User: The target is a GAF domain-containing protein from an unclassified Boseongicola, with this sequence: MDELLDDFGALHTAAPEELFRHLEDMCRALVGVKLFTCSRFHLAARTAERVYTSDEEAYPLTGLKEIVPNRWTDIVLDRRVPFLAESIEELRDVFPDHEKIEALGLGAVINLPVHDRNRFLGTINLLHVNGHYSEGSLPPLRRVCRPAAIAFQIQTSCADHGQISS

The starting design is a 75-residue minibinder: SLKFLTEEQKERLKEKLRNIFEGQDGVEDYFGDDLSEEEIEEEAIEDLKNFLLIVFGDRADDESLEELLREVLDD

Predicted structure:
């Protein structure tokens, strides 16, 4: 049980934030990003939390929040399919914070589910201006999914068991 | 070489990496790309190798990580 956590949690050099920042850089290079966040999910407990953000002022890290079922959870959590919204109009019934998103000049969203063989780990979340993302934006992002799984596993190890003393 | 890992740690790392590879099987179907299985596999090896260099820093080297990842895929 603890053996999996010991492998990454005991041996990694990079902090989780550095790993998520690298994922942000990858996504920016592949498809462009104006706001990037990562959320860890605990589906059995029905909770999630933001563990990385490119804009702490607008979207600070959060503690655990309850997952509220809706169209988004059906797509992303249940079916494990990327969610794509091309404009703010597509978010209003899904994202309670859609007014904040619009006020930031944003409207297009991609949420990528990240999982391994055993469980759902989290999402990486890309936001940009209206019209920036389309179906053609999705194929390049396949490259981010496996690295993201590593980053989430390391983040989970650090959060649950603390960092290893030198 | 991956000298900072015991053989037991190396085997557990490989199992974790295998779970990650197997968890993403079929993702190429959803993303609708034109790449062959071999092309996707080589892309994944390169991406994971580069990411693991960041994870482990100077303790790991390019050739040793690539060898590890190819061992994972041969299993």
């Amino acid at each position: 049980m603890d053996e999996l956590l010991d492998d990454f949690g005991a041996l990694h050099t990079a902090a989780p934030e550095e790993l998520f920042r690298h994922l942000e850089d990858m996504c920016r290079a592949l498809v462009g990003v104006k706001l990037f966040t990562c959320s860890r999910f605990h589906l059995a407990a029905r909770t999630a939390e933001r563990v990385y953000t490119s804009d702490e002022e607008a979207y600070p890290l959060t503690g655990l929040k309850e997952i509220v079922p809706n169209r988004w959870t059906d797509i992303v959590l249940d079916r494990r399919v990327p969610f794509l919204a091309e404009s703010i109009e597509e978010l209003r019934d899904v994202f309670p914070d859609h007014e904040k998103i619009e006020a930031l000049g944003l409207g297009a969203v991609i949420n990528l589910p990240v999982h391994d063989r055993n469980r759902f780990l989290g999402t990486i979340n890309l936001l940009h201006v209206n019209g920036h993302y389309s179906e053609g934006s999705l194929p390049p992002l396949r490259r981010v999914c496996r690295p993201a799984a590593i980053a989430f596993q390391i983040q989970t190890s650090c959060a649950d068991h603390g960092q290893i003393s030198s | 070489s991956l000298k900072f890992l015991t053989e037991e740690q190396k085997e557990r790392l490989k199992e974790k990496l295998r779970n990650i590879f197997e968890g993403q099987d079929g993702v190429e179907d959803y993303f609708g790309d034109d790449l062959s299985e071999e092309e996707i596999e080589e892309e994944a090896i390169e991406d994971l190798k580069n990411f693991l260099l960041i994870v482990f820093g100077d303790r790991a080297d390019d050739e040793s990580l690539e060898e590890l990842l190819r061992e994972v895929l041969d299993d």

Where does it sit?

Expert: Its three helices cover a largely helical site, including target residues L138 to I154, the strand around H115 and parts of the N-terminal region. All structures and changes in binding described here are predictions, not measurements. Each design is built on and compared with the best so far, called the reference.

User: What does L13I/D25E do to the starting design?

Expert: It is predicted to leave binding about the same, so the reference stays. In helix 1, I13 keeps leucine's contact with target F8 and adds target D7. Loop position 25 makes no lasting contact with either acidic side chain.

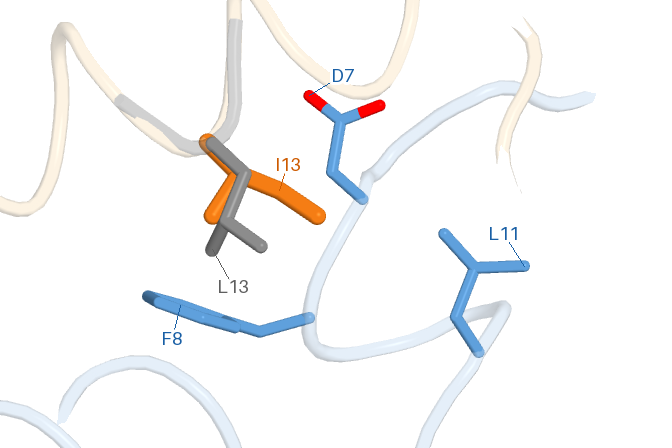
L13I beside target D7, F8 and L11, with the old side chain gray, the new one orange and target residues blue. Only one of the repeated predictions is pictured each time, with dashes for its possible hydrogen bonds; the description keeps to bonds found in a majority of the models.

User: And I20M/Q24W?

Expert: This pair is predicted to impair binding and is dropped. In helix 1, M20 still touches target A149 and I150 but loses R146. W24 keeps the hydrogen bond to the target's H115 backbone and adds packing, so extra contact alone does not ensure improvement.

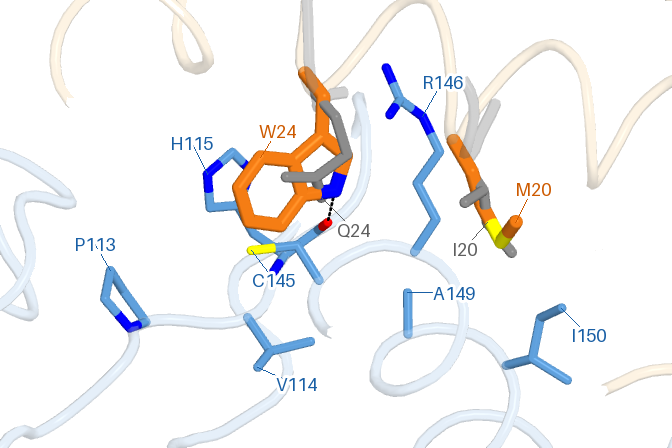
I20M/Q24W with target H115, C145, R146, A149 and I150.

User: How does F31Y/V55L/R59Q fare?

Expert: It is predicted to destabilize the complex, leaving the reference unchanged. In helix 3, L55 loses valine's contact with target L19 and its backbone hydrogen bonds to target T13 and A14. Loop residue Q59 gives up a hydrogen bond to T13 too, and Y31 in helix 2 loses target P139. A looser hold on the target's T13 loop may be responsible.

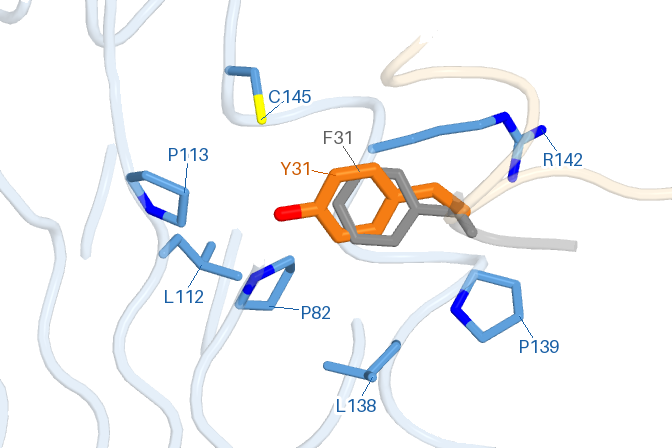
F31Y among target P82, L112, L138, P139 and R142.

User: What about F31Y/D33T?

Expert: Predicted binding is essentially unchanged, and neither edit is kept. Y31 occupies the same largely hydrophobic pocket, trading target P139 for L141. Loop residue T33 rests against target R142 where aspartate forms a salt bridge. Tyrosine seems tolerated, which points to V55L or R59Q in the previous design.

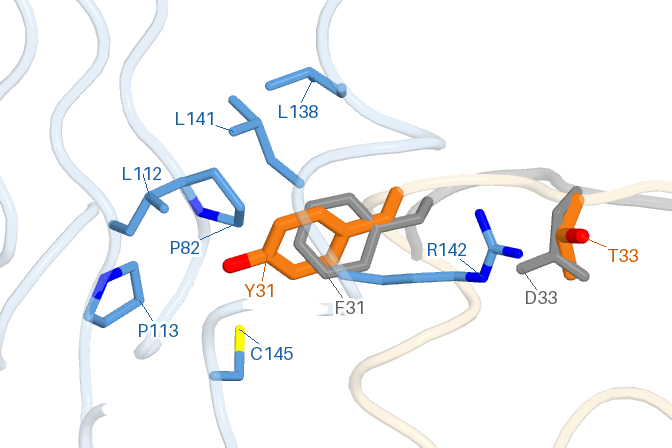
F31Y/D33T with target P82, L138, L141 and R142.

User: What happens with L13W/N19T/V27A?

Expert: This design is predicted to improve binding and becomes the reference. In helix 1, T19 retains the backbone hydrogen bond with target R117, and adds contact with target D116 and a hydrogen bond to Q153. W13 still meets target F8, while position 27 in helix 2 remains without a stable partner. The threonine's contacts are a plausible cause, though no edit is isolated.

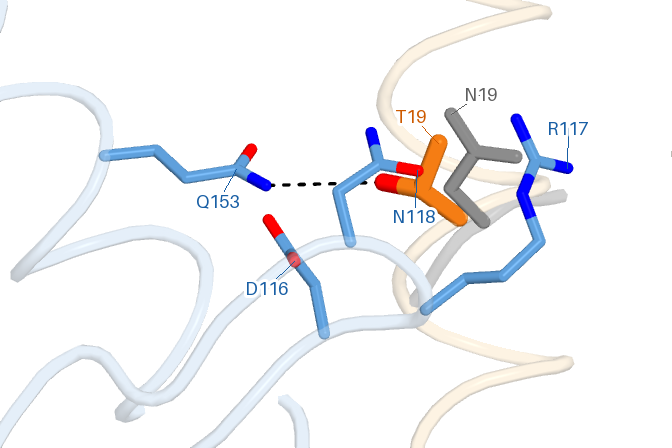
N19T near target D116, R117 and Q153.

User: And F21Y/F51D/I54E?

Expert: It is predicted to destabilize the complex greatly and is discarded. No reliable pose emerges, so the new contacts are unknown. In the reference, F21 in helix 1 touches target R146; in helix 3, F51 lies against target L19, H22, L23, P147, I150 and A151, and I54 against H22. Burying carboxylates on this mostly nonpolar surface is probably costly.

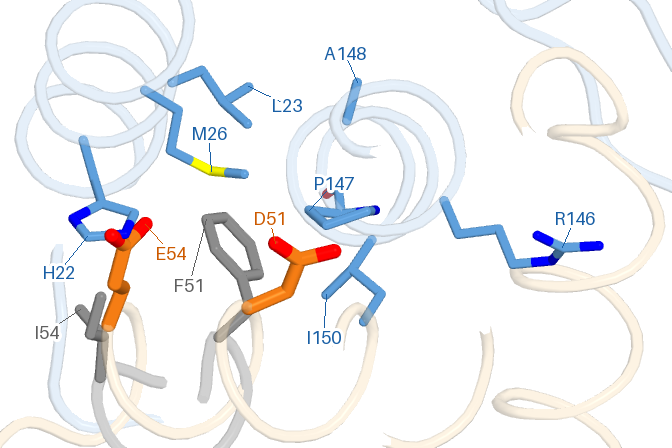
F51D/I54E laid onto the reference pose, near target H22, L23, P147 and I150.

User: What does Q9F/G23W/F31A do?

Expert: These edits are predicted to impair binding, so the reference holds. A31 only grazes target R142, vacating the pocket lined by target P82, L138 and C145. In helix 1, W23 adds packing against target H115 and C145, and position 9 switches from target L11 to D7. Those contacts apparently cannot make up for the missing ring.

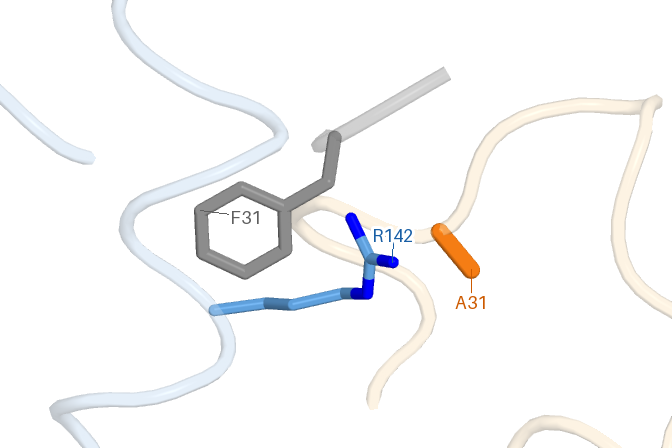
F31A beside target R142, with the old binder laid onto the new pose.

User: How about A44E/F51W/V55I?

Expert: It is predicted to impair binding severely and is set aside. In helix 3, E44 adds salt bridges with target R142 and R146. W51 gains a hydrogen bond to the target's P147 backbone but loses A151, and I55 loses the backbone bond with target A14. Binder L48 also leaves target I150, suggesting that the larger side chains disturb how this helix sits.

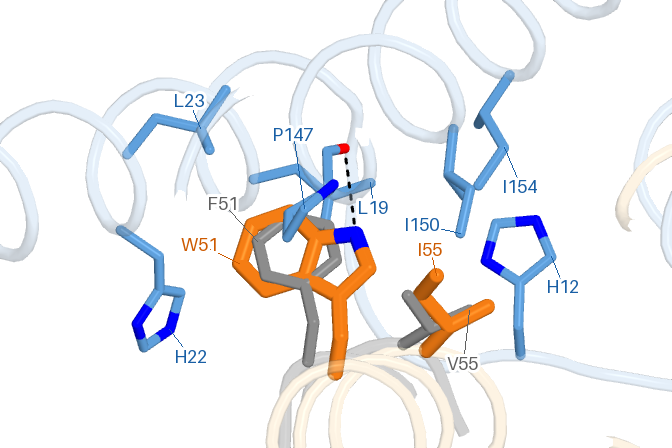
F51W/V55I against target H12, L19, H22, P147 and I154.

User: And W13Y/L35Y/E43K?

Expert: The combination is predicted to destabilize the complex and is not kept. K43 in helix 3 forfeits the salt bridges to target R142 and R143, placing a probably unfavorable positive charge by these arginines. Y13 adds contacts with target D7 and L11, while loop residue Y35 loses leucine's faint contact with target R142.

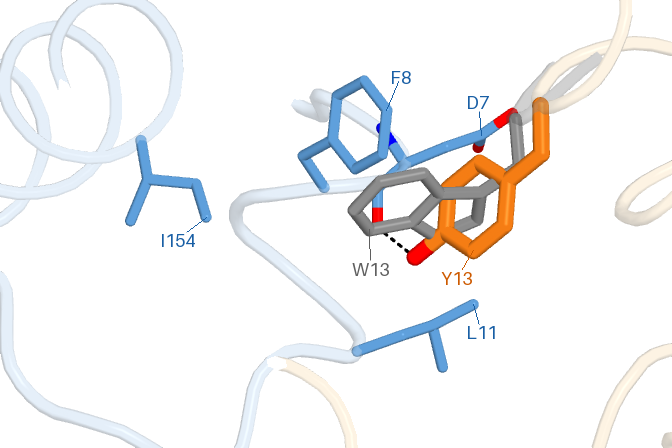
W13Y with target D7, F8, L11 and I154.

User: What comes of A27I/D33V?

Expert: The pair is predicted to stabilize the complex, making it the new reference. I27 reaches target C145 and R146, which alanine does not. V33 exchanges the salt bridge with target R142 for packing against both P139 and R142, and binder Q24 gains a hydrogen bond to the target's C145 backbone. Better nonpolar coverage may explain the gain, since arginine's carbon chain also offers a packing surface.

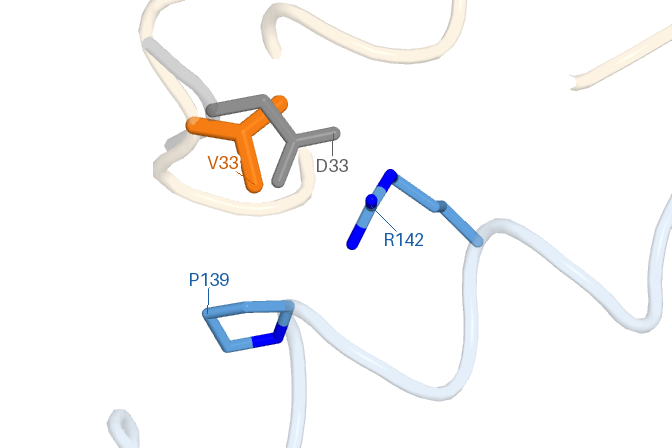
D33V beside target P139 and R142.

User: What about E43D/L48I?

Expert: It is predicted to destabilize the complex sharply, and the reference stands. The shorter D43 bridges to target R142 but no longer R143. In helix 3, I48 loses leucine's packing against target R146, P147 and I150. The binder shifts, and its T19 parts from target R117. Even with similar chemistry, reach and branching seem to matter.

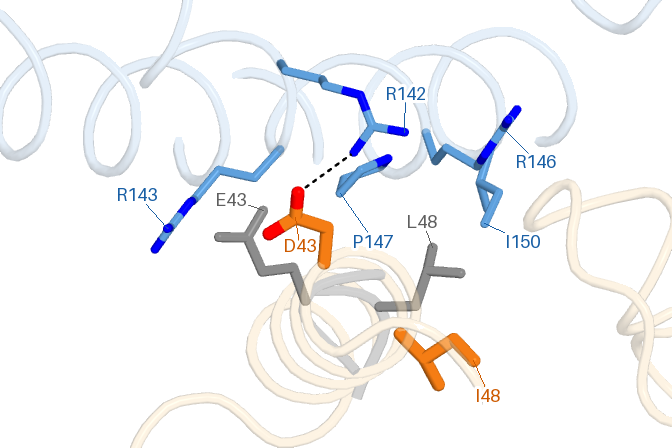
E43D/L48I with target R142, R143, R146, P147 and I150.

User: And Q9G/K16R/V33I?

Expert: This design is predicted to impair binding and is dropped. In helix 1, R16 keeps target F8 and adds a hydrogen bond to Q153. I33 touches the same residues as valine, and position 9 has no steady partner either way. These contacts do not explain the result, although glycine may weaken the helix.

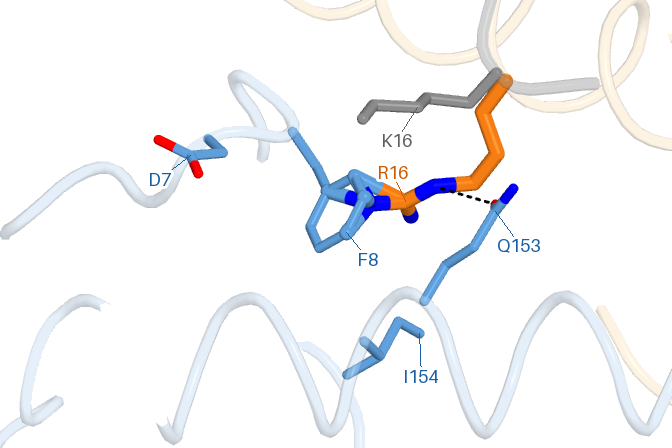
K16R near target F8 and Q153.

User: How does E15R/V55A/F56K fare?

Expert: It is predicted to impair binding greatly, so nothing carries forward. R15 in helix 1 loses the salt bridge with target R117. A55 still makes backbone hydrogen bonds but no longer packs against target T13 or I154. K56 engages target L11 to T13 more than phenylalanine does, apparently without compensating.

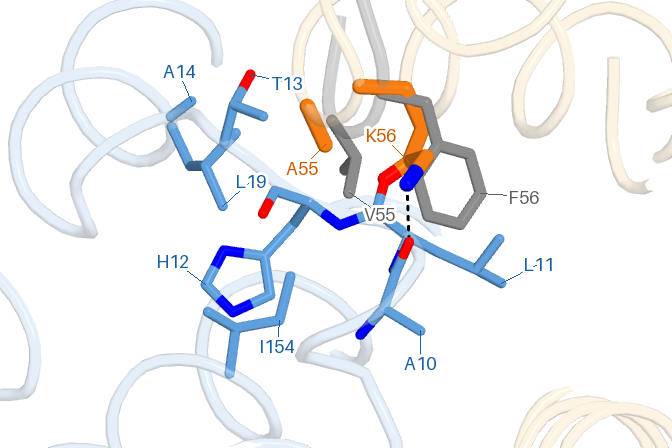
V55A/F56K with target L11, H12, T13, L19 and I154.

User: What does I27Q/F31L/A44Q do?

Expert: Together they are predicted to destabilize the complex strongly and are rejected. Q27 trades packing against target C145 and R146 for a hydrogen bond to the P113 backbone. Q44 likewise replaces packing against target R146 with a hydrogen bond, and L31 misses target L112, L141 and C145. The polar bonds seem a poor substitute for the lost packing.

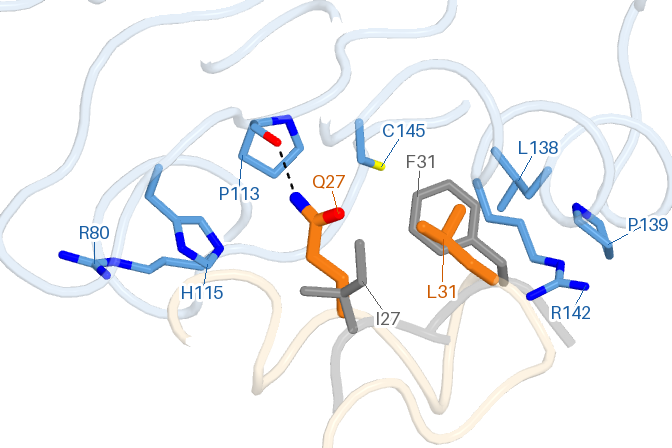
I27Q/F31L among target P113, L138, R142 and C145.

User: And W13Y/E22R/I27V?

Expert: The design is predicted to impair binding severely, leaving the reference in place. R22 in helix 1 turns a salt bridge with target R117 into a likely repulsion. The smaller V27 loses target C145 and R146, while Y13 gains target D7 and L11 but loses I154. Any of these could contribute.

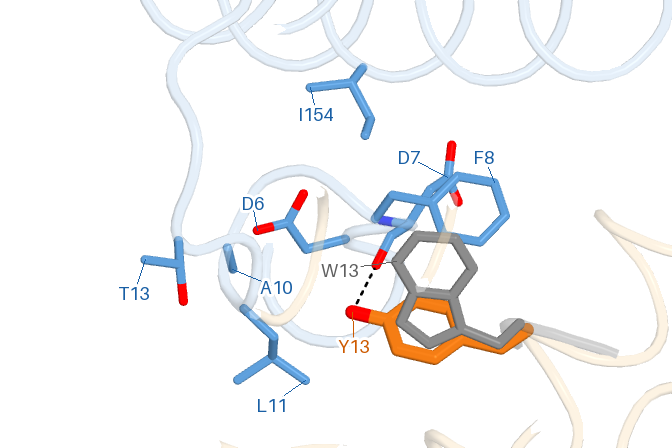
W13Y beside target D7, F8, L11 and I154.

User: What about R12N/F31R/D47N?

Expert: It is predicted to destabilize the complex and is not adopted. R31 merely brushes target P139, plausibly because its charge suits the hydrophobic pocket poorly. In helix 3, N47 still touches target R143 but loses the salt bridge. Position 12 in helix 1 stays marginal, near target D7.

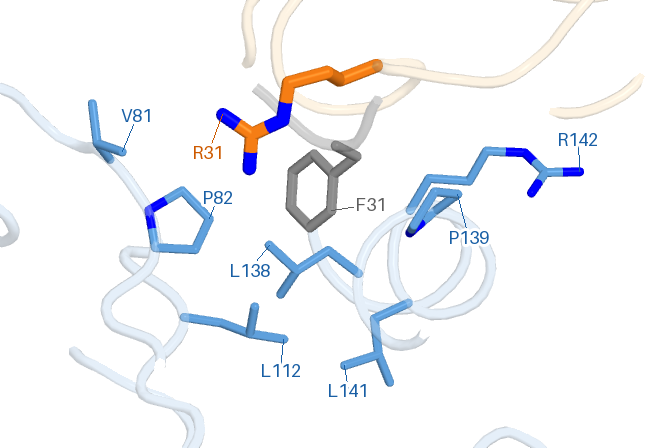
F31R with target P82, L112, L138, P139 and R142.

User: Which design is best overall?

Expert: The one carrying L13W/N19T/V27I/D33V, which is predicted to improve binding greatly over the start and has a confidently modelled interface: SLKFLTEEQKERWKEKLRTIFEGQDGIEDYFGVDLSEEEIEEEAIEDLKNFLLIVFGDRADDESLEELLREVLDD

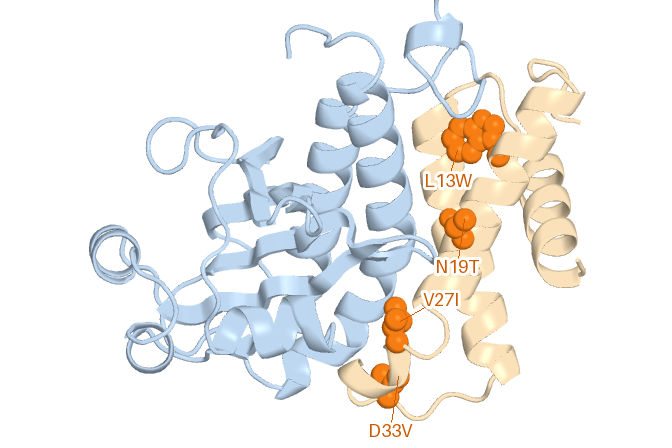
The final complex, with the target pale blue, the binder pale orange and side chains that differ from the start as orange spheres.

User: What does this target want from a binder?

Expert: The predictions favor closely fitted hydrophobic anchors bordered by acidic residues, though individual roles are inferred from combined edits. On the binder, that means an aromatic ring at 31 for the pocket around target P82 and L138, and I20, L48, F51 and V55 for the surface around target L19, I150 and I154. Isoleucine at 27 and valine at 33 extend the packing, while T19, alongside W13, adds a hydrogen bond to target Q153. Binder E15 and E22 pair with target R117, and binder E43 and D47 with the target's R142/R143 patch.

The predictions disfavor positive charges facing those arginines, charges on the hydrophobic anchors, and removal of the ring at 31. They also argue against changing size or branching at binder positions 44, 48, 51 and 55, even when that brings a new hydrogen bond or salt bridge.